# Reading a nanobody interface on a DUF3846 domain protein, one mutant at a time

The target is a DUF3846 domain-containing protein from Faecalibacillus, possibly one domain of a longer chain. The binder is a nanobody, numbered sequentially along the chain shown rather than by an antibody scheme. Everything said here about binding, structures included, is computed; none of it has been measured.

Target sequence: MKILIKHPETKPEELEILKLDLQNLSALLECWDIEVIKRPPFDELDIIILADGDGKLRDKQYNFEMWHGGIDKTVLVGTVLFVGINKQDQWIGLSNEQINFVKESFK

Starting nanobody: QVQLQESGGGLVQPGGSLRLSCAASGSIAGYNNVGWYRQAPGKQREPVAISIDGRYALYAEPVKGRFTISRDNAQNKVYLQMNSLKPEDTAVYYCWLRNRALAEESWGQGTQVTVSS

Structure prediction before any mutation:
């Protein structure tokens, strides 16, 4: 299945992964405490963001921020993943349309 | 921070089942993630199952489809249902809670699971 990985100071990159299991995701995110961010604009397209839940405590590098309106924002640090989600809350690969949306968001 | 105590471990034959329980000394409703880790003799502690935000579950590949994590916030308990047990599942199993807002985590004392003839 295809997902997107985004490191600080880089654009999102396509990554082919066999399985969205605990070992693979923990290795990519460099953490065991995985955080799920399900917020606009990405959640409106069934895209979630996975991040290190302790990234700020570990002083990981600033990656990007998302604005949700007014002063409401989410700041992400360290490496993050973009993955798809279905109506059963299962994590799945990204469609080409979802990939294009994420890449367009970081032009 | 709450105190955790595991129970339900023991000796079981290959192909058997066990249900681990983790009792918390206080409310677990504020804990973002709950999980189970295991440590086999001579190995490092490794994650087995994590429940994220009470909504998502992730499993280590060797246990996927055989183990199920669940939580009961009303009883302040976390469970691990272990089916189709294999000798490779032999380890001490620890429950774990994480509250990211308070930068707190809690570990249980561990319960021994032995899968052998």
């Amino acid at each position: 299945m295809k997902i997107l990985i985004k490191h600080p100071e880089t654009k999102p990159e396509e990554l082919e992964i066999l399985k969205l299991d605990l070992q693979n995701l923990s290795a990519l995110l460099e953490c065991w405490d995985i955080e799920v961010i399900k917020r606009p604009p990405f959640d409106e397209l069934d895209i979630i963001i996975l991040a290190d839940g302790d990234g700020k405590l570990r002083d990981k590098q600033y990656n990007f921020e998302m604005w949700h309106g007014g002063i409401d924002k989410t700041v992400l640090v360290g490496t993050v993943l973009f993955v798809g989600i279905n109506k059963q809350d299962q994590w799945i690969g990204l469609s080409n349309e979802q990939i294009n949306f994420v890449k367009e968001s970081f032009k | 921070q709450v105190q955790l105590q595991e129970s339900g471990g023991g000796l079981v034959q290959p192909g058997g089942s066990l249900r681990l329980s983790c009792a918390a000394s206080g409310s677990i409703a504020g804990y973002n993630n709950v999980g189970w880790y295991r440590q086999a003799p001579g190995k490092q502690r490794e994650p087995v199952a994590i429940s994220i935000d009470g909504r998502y579950a992730l499993y280590a590949e060797p246990v996927k489809g055989r183990f199920t994590i669940s939580r009961d916030n009303a009883q302040n308990k976390v469970y691990l249902q272990m089916n189709s047990l294999k000798p490779e599942d032999t380890a001490v199993y620890y429950c774990w809670l994480r509250n990211r807002a308070l930068a707190e985590e809690s570990w249980g004392q561990g319960t021994q699971v032995t899968v052998s003839s």

In the starting model, CDR2 covers a largely greasy patch of the target. Ile50 and Leu58 pack on the target's Leu22, Ile52 on Ile34, Val36 and Trp91, and Tyr56 on Val36, Ile85, Asp89 and Trp91. Arg55 pairs with the target's Asp89 but sits near Lys38, a like charge. CDR3 faces more acidic ground: Arg98 forms salt bridges with Asp33 and Asp54, Arg100 forms one with Asp33, and Trp96 packs on Asp33. From CDR1, Asn33 hydrogen-bonds to Asp33 and to the backbone of Ile34.

Each mutant below is made from the incumbent, the best design so far, which at first is the starting nanobody.

## Tyr56Phe with Arg100Ala

This mutant changes one CDR2 and one CDR3 residue, and it is predicted to bind far worse than the incumbent, which stays. Tyr56 lies against Val36, Ile85, Asp89 and Trp91 of the target; Phe keeps the ring but drops the hydroxyl. Arg100 has a salt bridge to Asp33 and packs on Glu35 and Gly53, and Ala can offer none of that charge. The lost charge is a plausible cause, but the model gives no dependable placement for the mutant, so its new contacts can't be read.

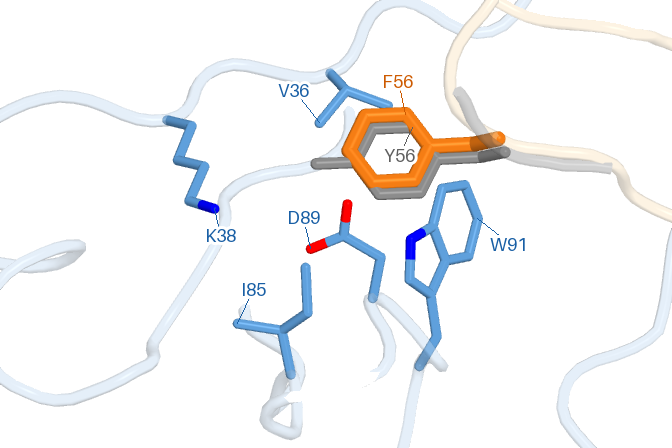
Close-up of Tyr56Phe near the target's Val36, Lys38, Ile85, Asp89 and Trp91, with the old side chain gray, the new one orange and the target blue. These views use one predicted model apiece and draw its polar contacts as dashes; only those that persist from model to model count as bonds in the text.

## Ile50Pro with Ile52Thr

Both mutations fall in CDR2, and together they are predicted to impair binding greatly, so the incumbent holds. Ile50 packs on the target's Leu22, while Ile52 covers Ile34, Val36 and Trp91. Thr is smaller and more polar than Ile, which probably suits that greasy surface less, and Pro restricts the backbone. Again no reliable pose emerges, and the two effects can't be separated.

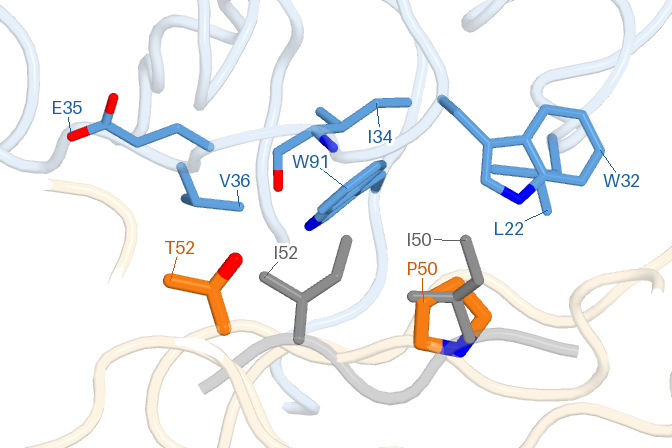
Close-up of Ile52Thr and Ile50Pro with the target's Leu22, Trp32, Ile34, Glu35, Val36 and Trp91.

## Arg98Tyr with Ala103Gly

Here both mutations are in CDR3, and the mutant is less likely to bind, by the model; the incumbent remains. Arg98 loses its salt bridges to the target's Asp33 and Asp54. Tyr98 still packs on both and hydrogen-bonds to Asp54, but it carries no positive charge, which may be the cost. Residue 103 only grazes the target either way, and Ile52 gives up its contact with Val36.

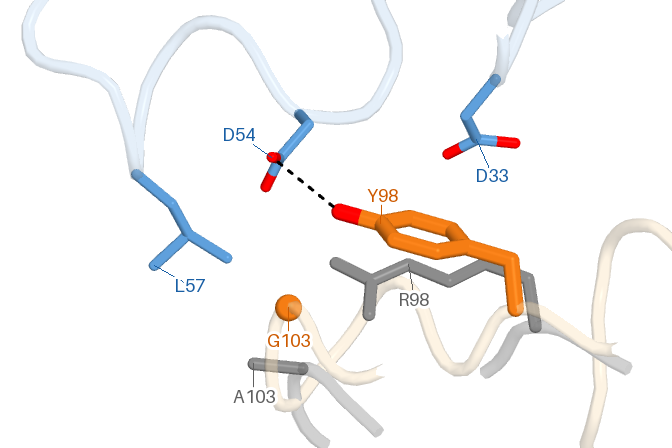
Close-up of Arg98Tyr and Ala103Gly with the target's Asp33, Asp54 and Leu57.

## Ile50Val with Leu58Asn

Two CDR2 side chains change, and the mutant underperforms the incumbent in silico by a wide margin. It is not carried forward. Val50 is a slightly shorter version of Ile, whereas Asn58 puts a polar group where Leu had packed on the target's Leu22, Leu25 and Trp91. The larger chemical change is at 58, but with no trustworthy pose the blame can't be assigned.

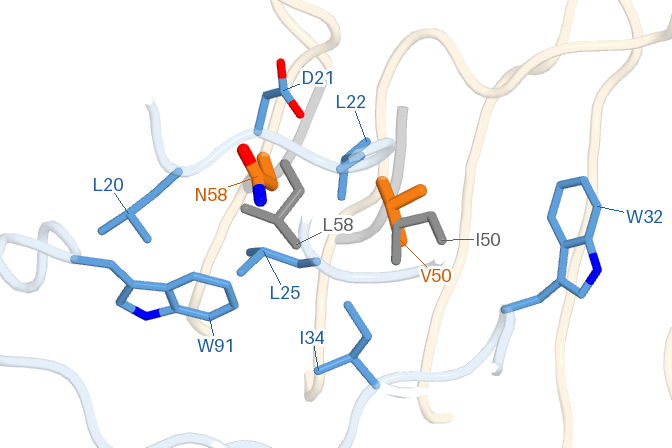
Close-up of Leu58Asn and Ile50Val with the target's Leu20, Asp21, Leu22, Leu25, Trp32, Ile34 and Trp91.

## Ile50Gly with Arg100Asn

By the model, this pairing of a CDR2 and a CDR3 mutation is far less likely to bind, and the incumbent stays. Gly50 has no side chain to place on the target's Leu22. Asn100 is polar but neutral, so it can't replace the salt bridge from Arg100 to Asp33. Either loss could matter; the mutant's pose is too uncertain to tell.

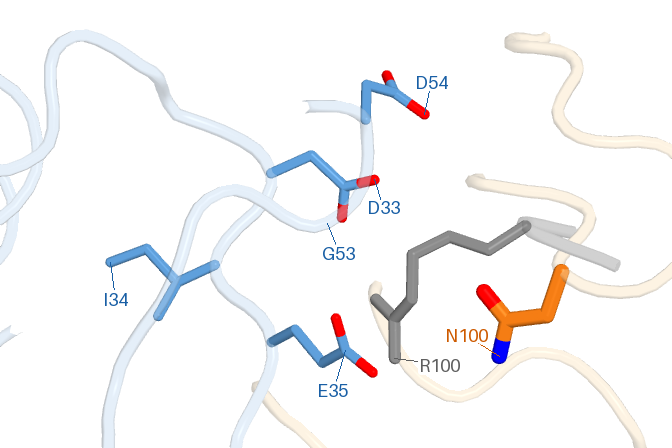
Close-up of Arg100Asn with the target's Asp33, Ile34, Glu35, Gly53 and Asp54.

## Ile50Leu with Leu58Lys

Positions 50 and 58 change together again, and this mutant is predicted to bind far better, becoming the new incumbent. The whole pose shifts. Leu50 now packs on the target's Trp32 instead of Leu22. Lys58 still packs on Leu22, adds Ser26 and Trp32, and hydrogen-bonds to Ser26 and to the backbone of Cys31 and Trp32. Arg55 moves out of Lys38's reach. A likely reason is that Lys joins a greasy chain to a polar tip, serving both kinds of surface, though Leu50 may share the credit.

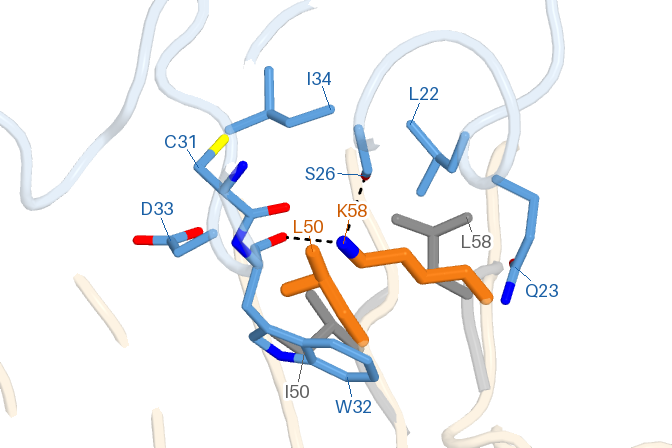
Close-up of Leu58Lys and Ile50Leu with the target's Leu22, Gln23, Ser26, Cys31, Trp32, Asp33 and Ile34, the old binder laid onto the new pose.

## Lys58Tyr with Arg98Tyr

Two positively charged side chains become Tyr, and the mutant is predicted to bind much more weakly than the incumbent, which is kept. Lys58 had its hydrogen bonds around the target's Ser26, Cys31 and Trp32; Arg98 had salt bridges to Asp33 and Asp54 plus a hydrogen bond to the backbone of Gly53. Losing two positive charges beside an acidic surface probably hurts, but no settled pose shows what replaces them.

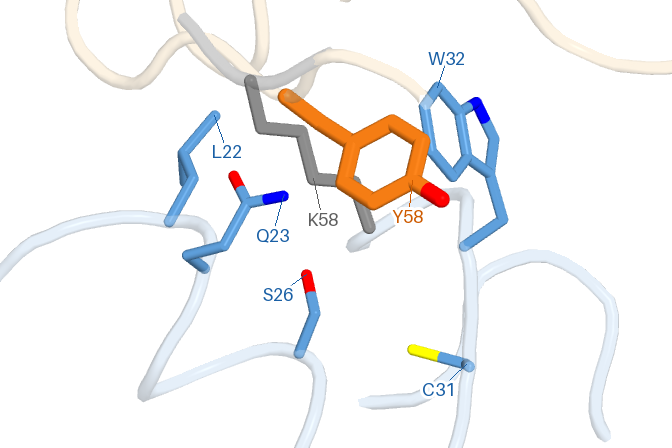
Close-up of Lys58Tyr with the target's Leu22, Gln23, Ser26, Cys31 and Trp32, the variant laid onto the earlier design's pose.

## Trp96Arg with Arg100His

In this CDR3 pair, one position gains an Arg and another gives one up. The mutant outperforms the incumbent in silico and replaces it. Trp96 had only packed on the target's Asp33, while Arg96 forms a salt bridge with Asp54. Arg100 had been left packing on Glu35 alone after the pose shift; His100 hydrogen-bonds to Asp33 and packs on Glu35 and Gly53. The new charge pairing at 96 is a sensible explanation, but His100 also improves its contacts, so the credit is shared.

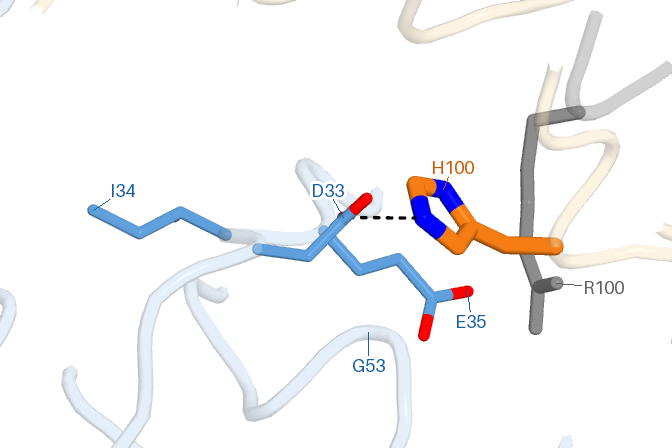
Close-up of Arg100His with the target's Asp33, Ile34, Glu35 and Gly53.

## Leu50Gln with Tyr56Glu

This mutant makes two CDR2 positions more polar and is predicted to impair binding severely; the incumbent stands. Gln50 does well on paper, keeping the target's Trp32 and adding a hydrogen bond to Asp33. Glu56 loses both the packing on Trp91 and the hydrogen bond to its backbone, leaving a faint touch on Leu22. Swapping an aromatic ring for a negative charge is the likelier fault. Arg96 also loses its salt bridge to Asp54.

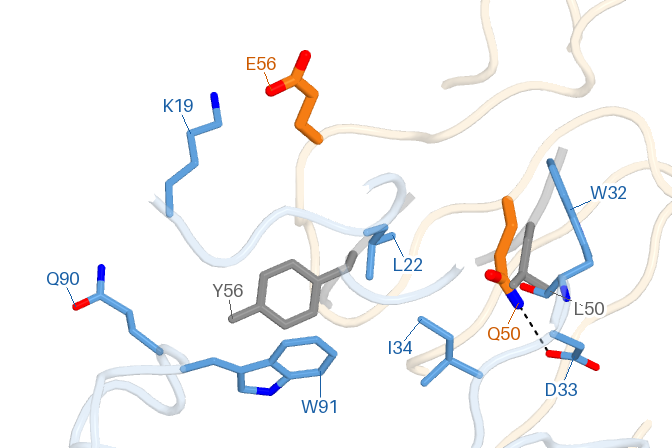
Close-up of Leu50Gln and Tyr56Glu with the target's Lys19, Leu22, Trp32, Asp33, Ile34, Gln90 and Trp91.

## Asp53Phe with Glu105Pro

Neither original residue has a steady contact with the target, yet the mutant is far less likely to bind, by the model, and is dropped. Phe53 gains packing on Val36, while Pro105 touches nothing. The losses appear elsewhere: Arg55 leaves Asp89, and His100 loses its hydrogen bond to Asp33 and its packing on Glu35. The bulk of Phe may disturb its neighbors, but the contacts don't settle it.

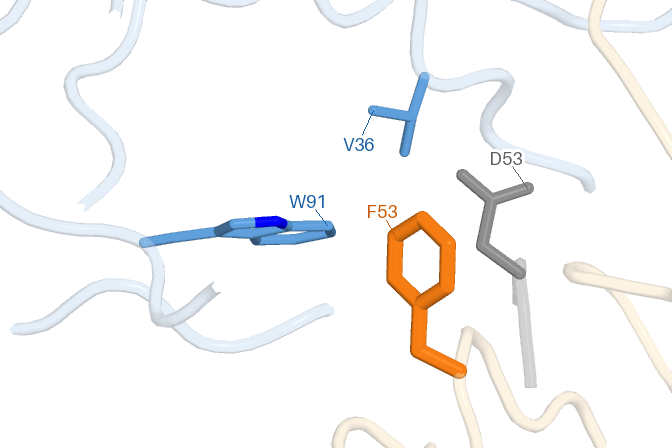
Close-up of Asp53Phe with the target's Val36 and Trp91.

## Arg98His with His100Lys

With both mutations in CDR3, the mutant is predicted to bind worse, and the incumbent is retained. His98 packs on the target's Gly53 but lacks Arg98's salt bridge to Asp54 and hydrogen bond to the Gly53 backbone. Lys100 keeps only Glu35, losing the hydrogen bond to Asp33. A new salt bridge from Asp53 to the target's Lys38 evidently doesn't make up for this. His is less reliably charged than Arg, which may be part of the problem.

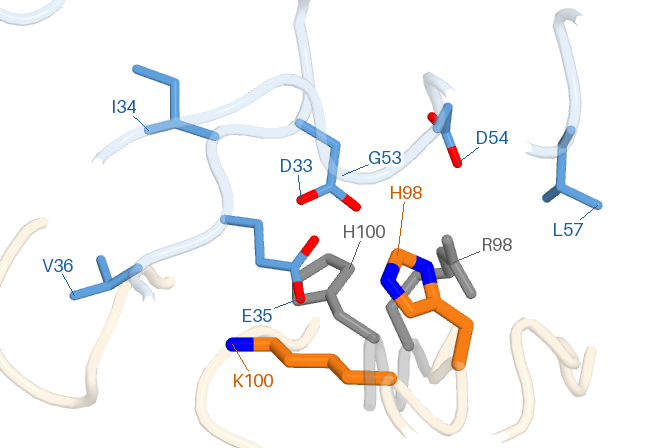
Close-up of His100Lys and Arg98His with the target's Asp33, Ile34, Glu35, Val36, Gly53, Asp54 and Leu57.

## Tyr56Trp with Glu105Thr

One aromatic residue replaces another in CDR2, alongside a CDR3 change, and predicted binding is about level with the incumbent, which therefore stays. Trp56 keeps its packing on the target's Trp91 and adds Asp89, but loses Leu22 and the hydrogen bond to the Trp91 backbone. Arg55 gains a salt bridge with Asp89, while Ile52 loses Trp91. Thr105 merely brushes Leu57. Gains and losses seem to offset, perhaps because the aromatic face is preserved.

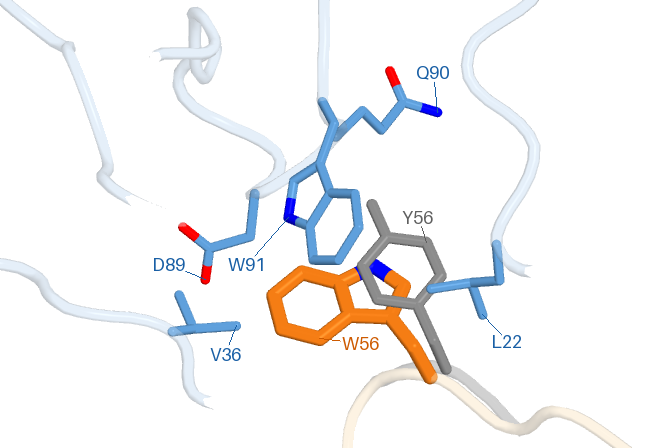
Close-up of Tyr56Trp with the target's Leu22, Val36, Asp89, Gln90 and Trp91.

## Asn33Gly with Leu50Val

This mutant trims a CDR1 and a CDR2 side chain, and it underperforms the incumbent in silico, so it goes no further. Asn33 had hydrogen bonds to the target's Asp33 and to the backbone of Ile34; Gly33 has no side chain to make them. Val50 still packs on Trp32. The contacts point toward position 33, though the shorter Val may contribute.

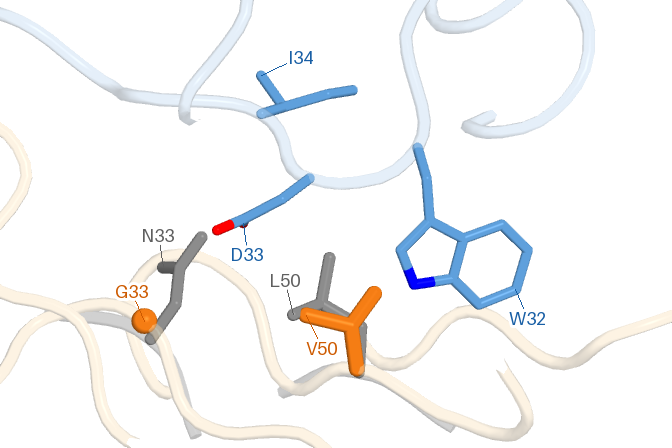
Close-up of Leu50Val and Asn33Gly with the target's Trp32, Asp33 and Ile34.

## Asn32Asp with Ala103Asn

Two residues without steady target contacts change, one in CDR1 and one in CDR3. The mutant is predicted to improve binding and becomes the incumbent. The direct contacts hardly explain it: Asp32 only grazes Glu35, a like charge, and Asn103 lightly touches Lys56 and Leu57. Elsewhere, Tyr37 now packs on the target's Trp32, Asp53 pairs with Lys38, and Arg98 reaches Leu57. Which mutation helps, if not both, is unresolved.

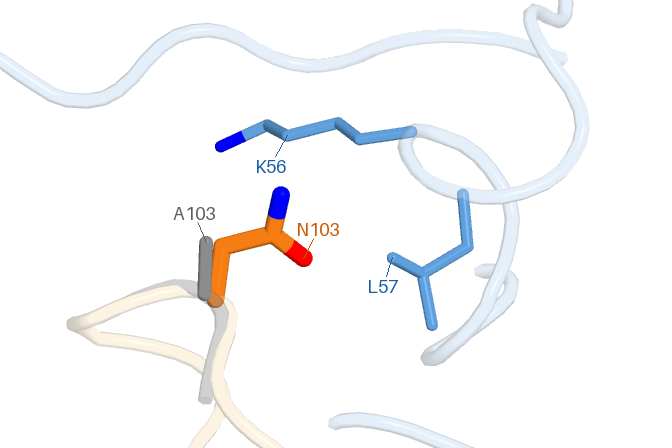
Close-up of Ala103Asn with the target's Lys56 and Leu57.

## Leu50Phe with His100Gln

A larger CDR2 side chain arrives with a neutral CDR3 one, and the mutant is predicted to bind more weakly than the incumbent, which remains. Phe50 actually touches more of the target, adding Leu22 and Ile34 to Trp32 and Asp33. Gln100 keeps Glu35 and finds the Val36 backbone, but loses the hydrogen bonds to Asp33 and the Gly53 backbone. Those polar losses may outweigh the added packing.

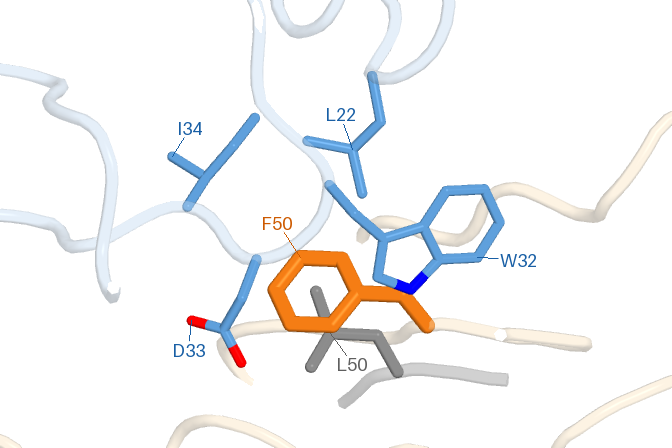
Close-up of Leu50Phe with the target's Leu22, Trp32, Asp33 and Ile34.

## Leu50Met with Arg98Leu

The mutant is far less likely to bind, by the model, and the incumbent is unchanged. Met50 keeps the packing on the target's Trp32 and Asp33. Leu98 keeps only Gly53, without the salt bridge to Asp54, the hydrogen bond to the Gly53 backbone or the contact with Leu57. Putting an uncharged, greasy side chain beside Asp54 is the probable weakness.

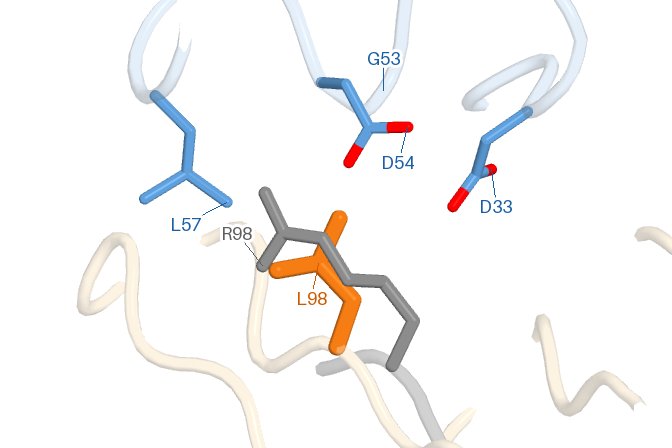
Close-up of Arg98Leu with the target's Asp33, Gly53, Asp54 and Leu57.

## Tyr56Leu with His100Arg

One mutation removes an aromatic ring and the other restores the Arg of the starting design. Predicted binding is far worse, and the incumbent stays. Leu56 packs on the target's Leu22 and Trp91 but can't hydrogen-bond to the Trp91 backbone. Arg100 barely reaches Val36, forfeiting His100's contacts with Asp33, Glu35 and Gly53. Positive charge alone, it seems, is not enough at 100 in this pose.

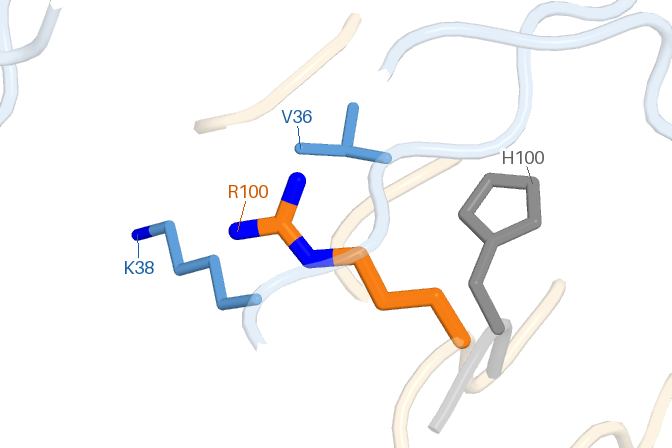
Close-up of His100Arg with the target's Val36 and Lys38, the old binder laid onto the new pose.

## Leu50Ile with Asn103Gly

Here the mutant comes out roughly even with the incumbent, so nothing is carried forward. Ile50 packs on the target's Trp32 and Asp33 just as Leu50 does, as expected for two greasy side chains of equal size. Gly103 loses the light touches on Lys56 and Leu57, and Arg98 lets go of Leu57, apparently at little cost.

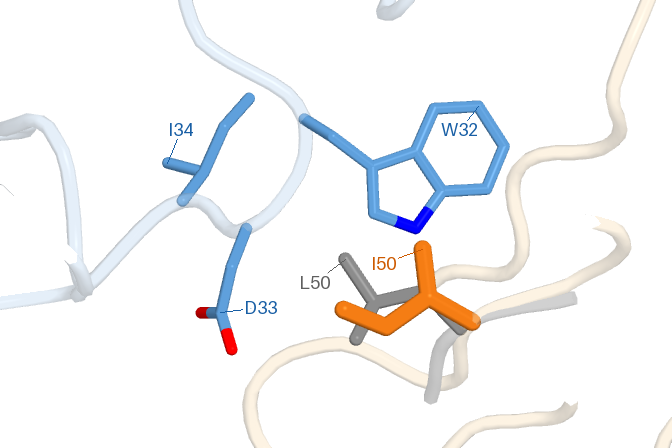
Close-up of Leu50Ile with the target's Trp32, Asp33 and Ile34.

## The best design, and what this target wants

The overall best is the Asn32Asp, Ala103Asn mutant, which also carries Ile50Leu, Leu58Lys, Trp96Arg and Arg100His. It is predicted to bind far better than the starting nanobody.

Final nanobody: QVQLQESGGGLVQPGGSLRLSCAASGSIAGYDNVGWYRQAPGKQREPVALSIDGRYAKYAEPVKGRFTISRDNAQNKVYLQMNSLKPEDTAVYYCRLRNHALNEESWGQGTQVTVSS

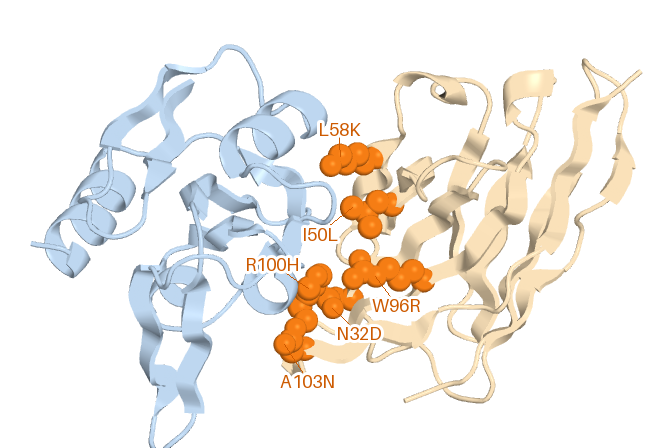
The whole final complex, target pale blue and binder pale orange, with the side chains that differ from the start as orange spheres.

Every mutant here pairs two mutations, so these lessons are what the predictions favor, not isolated effects.

Around the target's Leu22 and Trp32, they favor a mid-sized greasy residue at 50, with Leu and Ile about equal in the final pose, and Lys at 58, where Leu, Asn and Tyr all appear in weaker designs. Position 56 wants an aromatic ring against Trp91: Tyr or Trp serves, while Glu and Leu accompany large losses. Phe does too, but alongside the loss of Arg100, so it remains open.

Facing Asp33, Gly53 and Asp54, the predictions favor Arg at 98, since Tyr, His and Leu all come with weaker predicted binding. Arg at 96 and His at 100 look good as a pair; at 100, Lys, Gln and a return to Arg each coincide with a decline. Asn33 is worth keeping for its hydrogen bonds.

What to avoid is neutralizing the positive charge near the acidic residues, putting negative charge against Trp91, or adding bulk at 53. Positions 103 and 105 seem more forgiving, although Pro at 105 is untested on its own.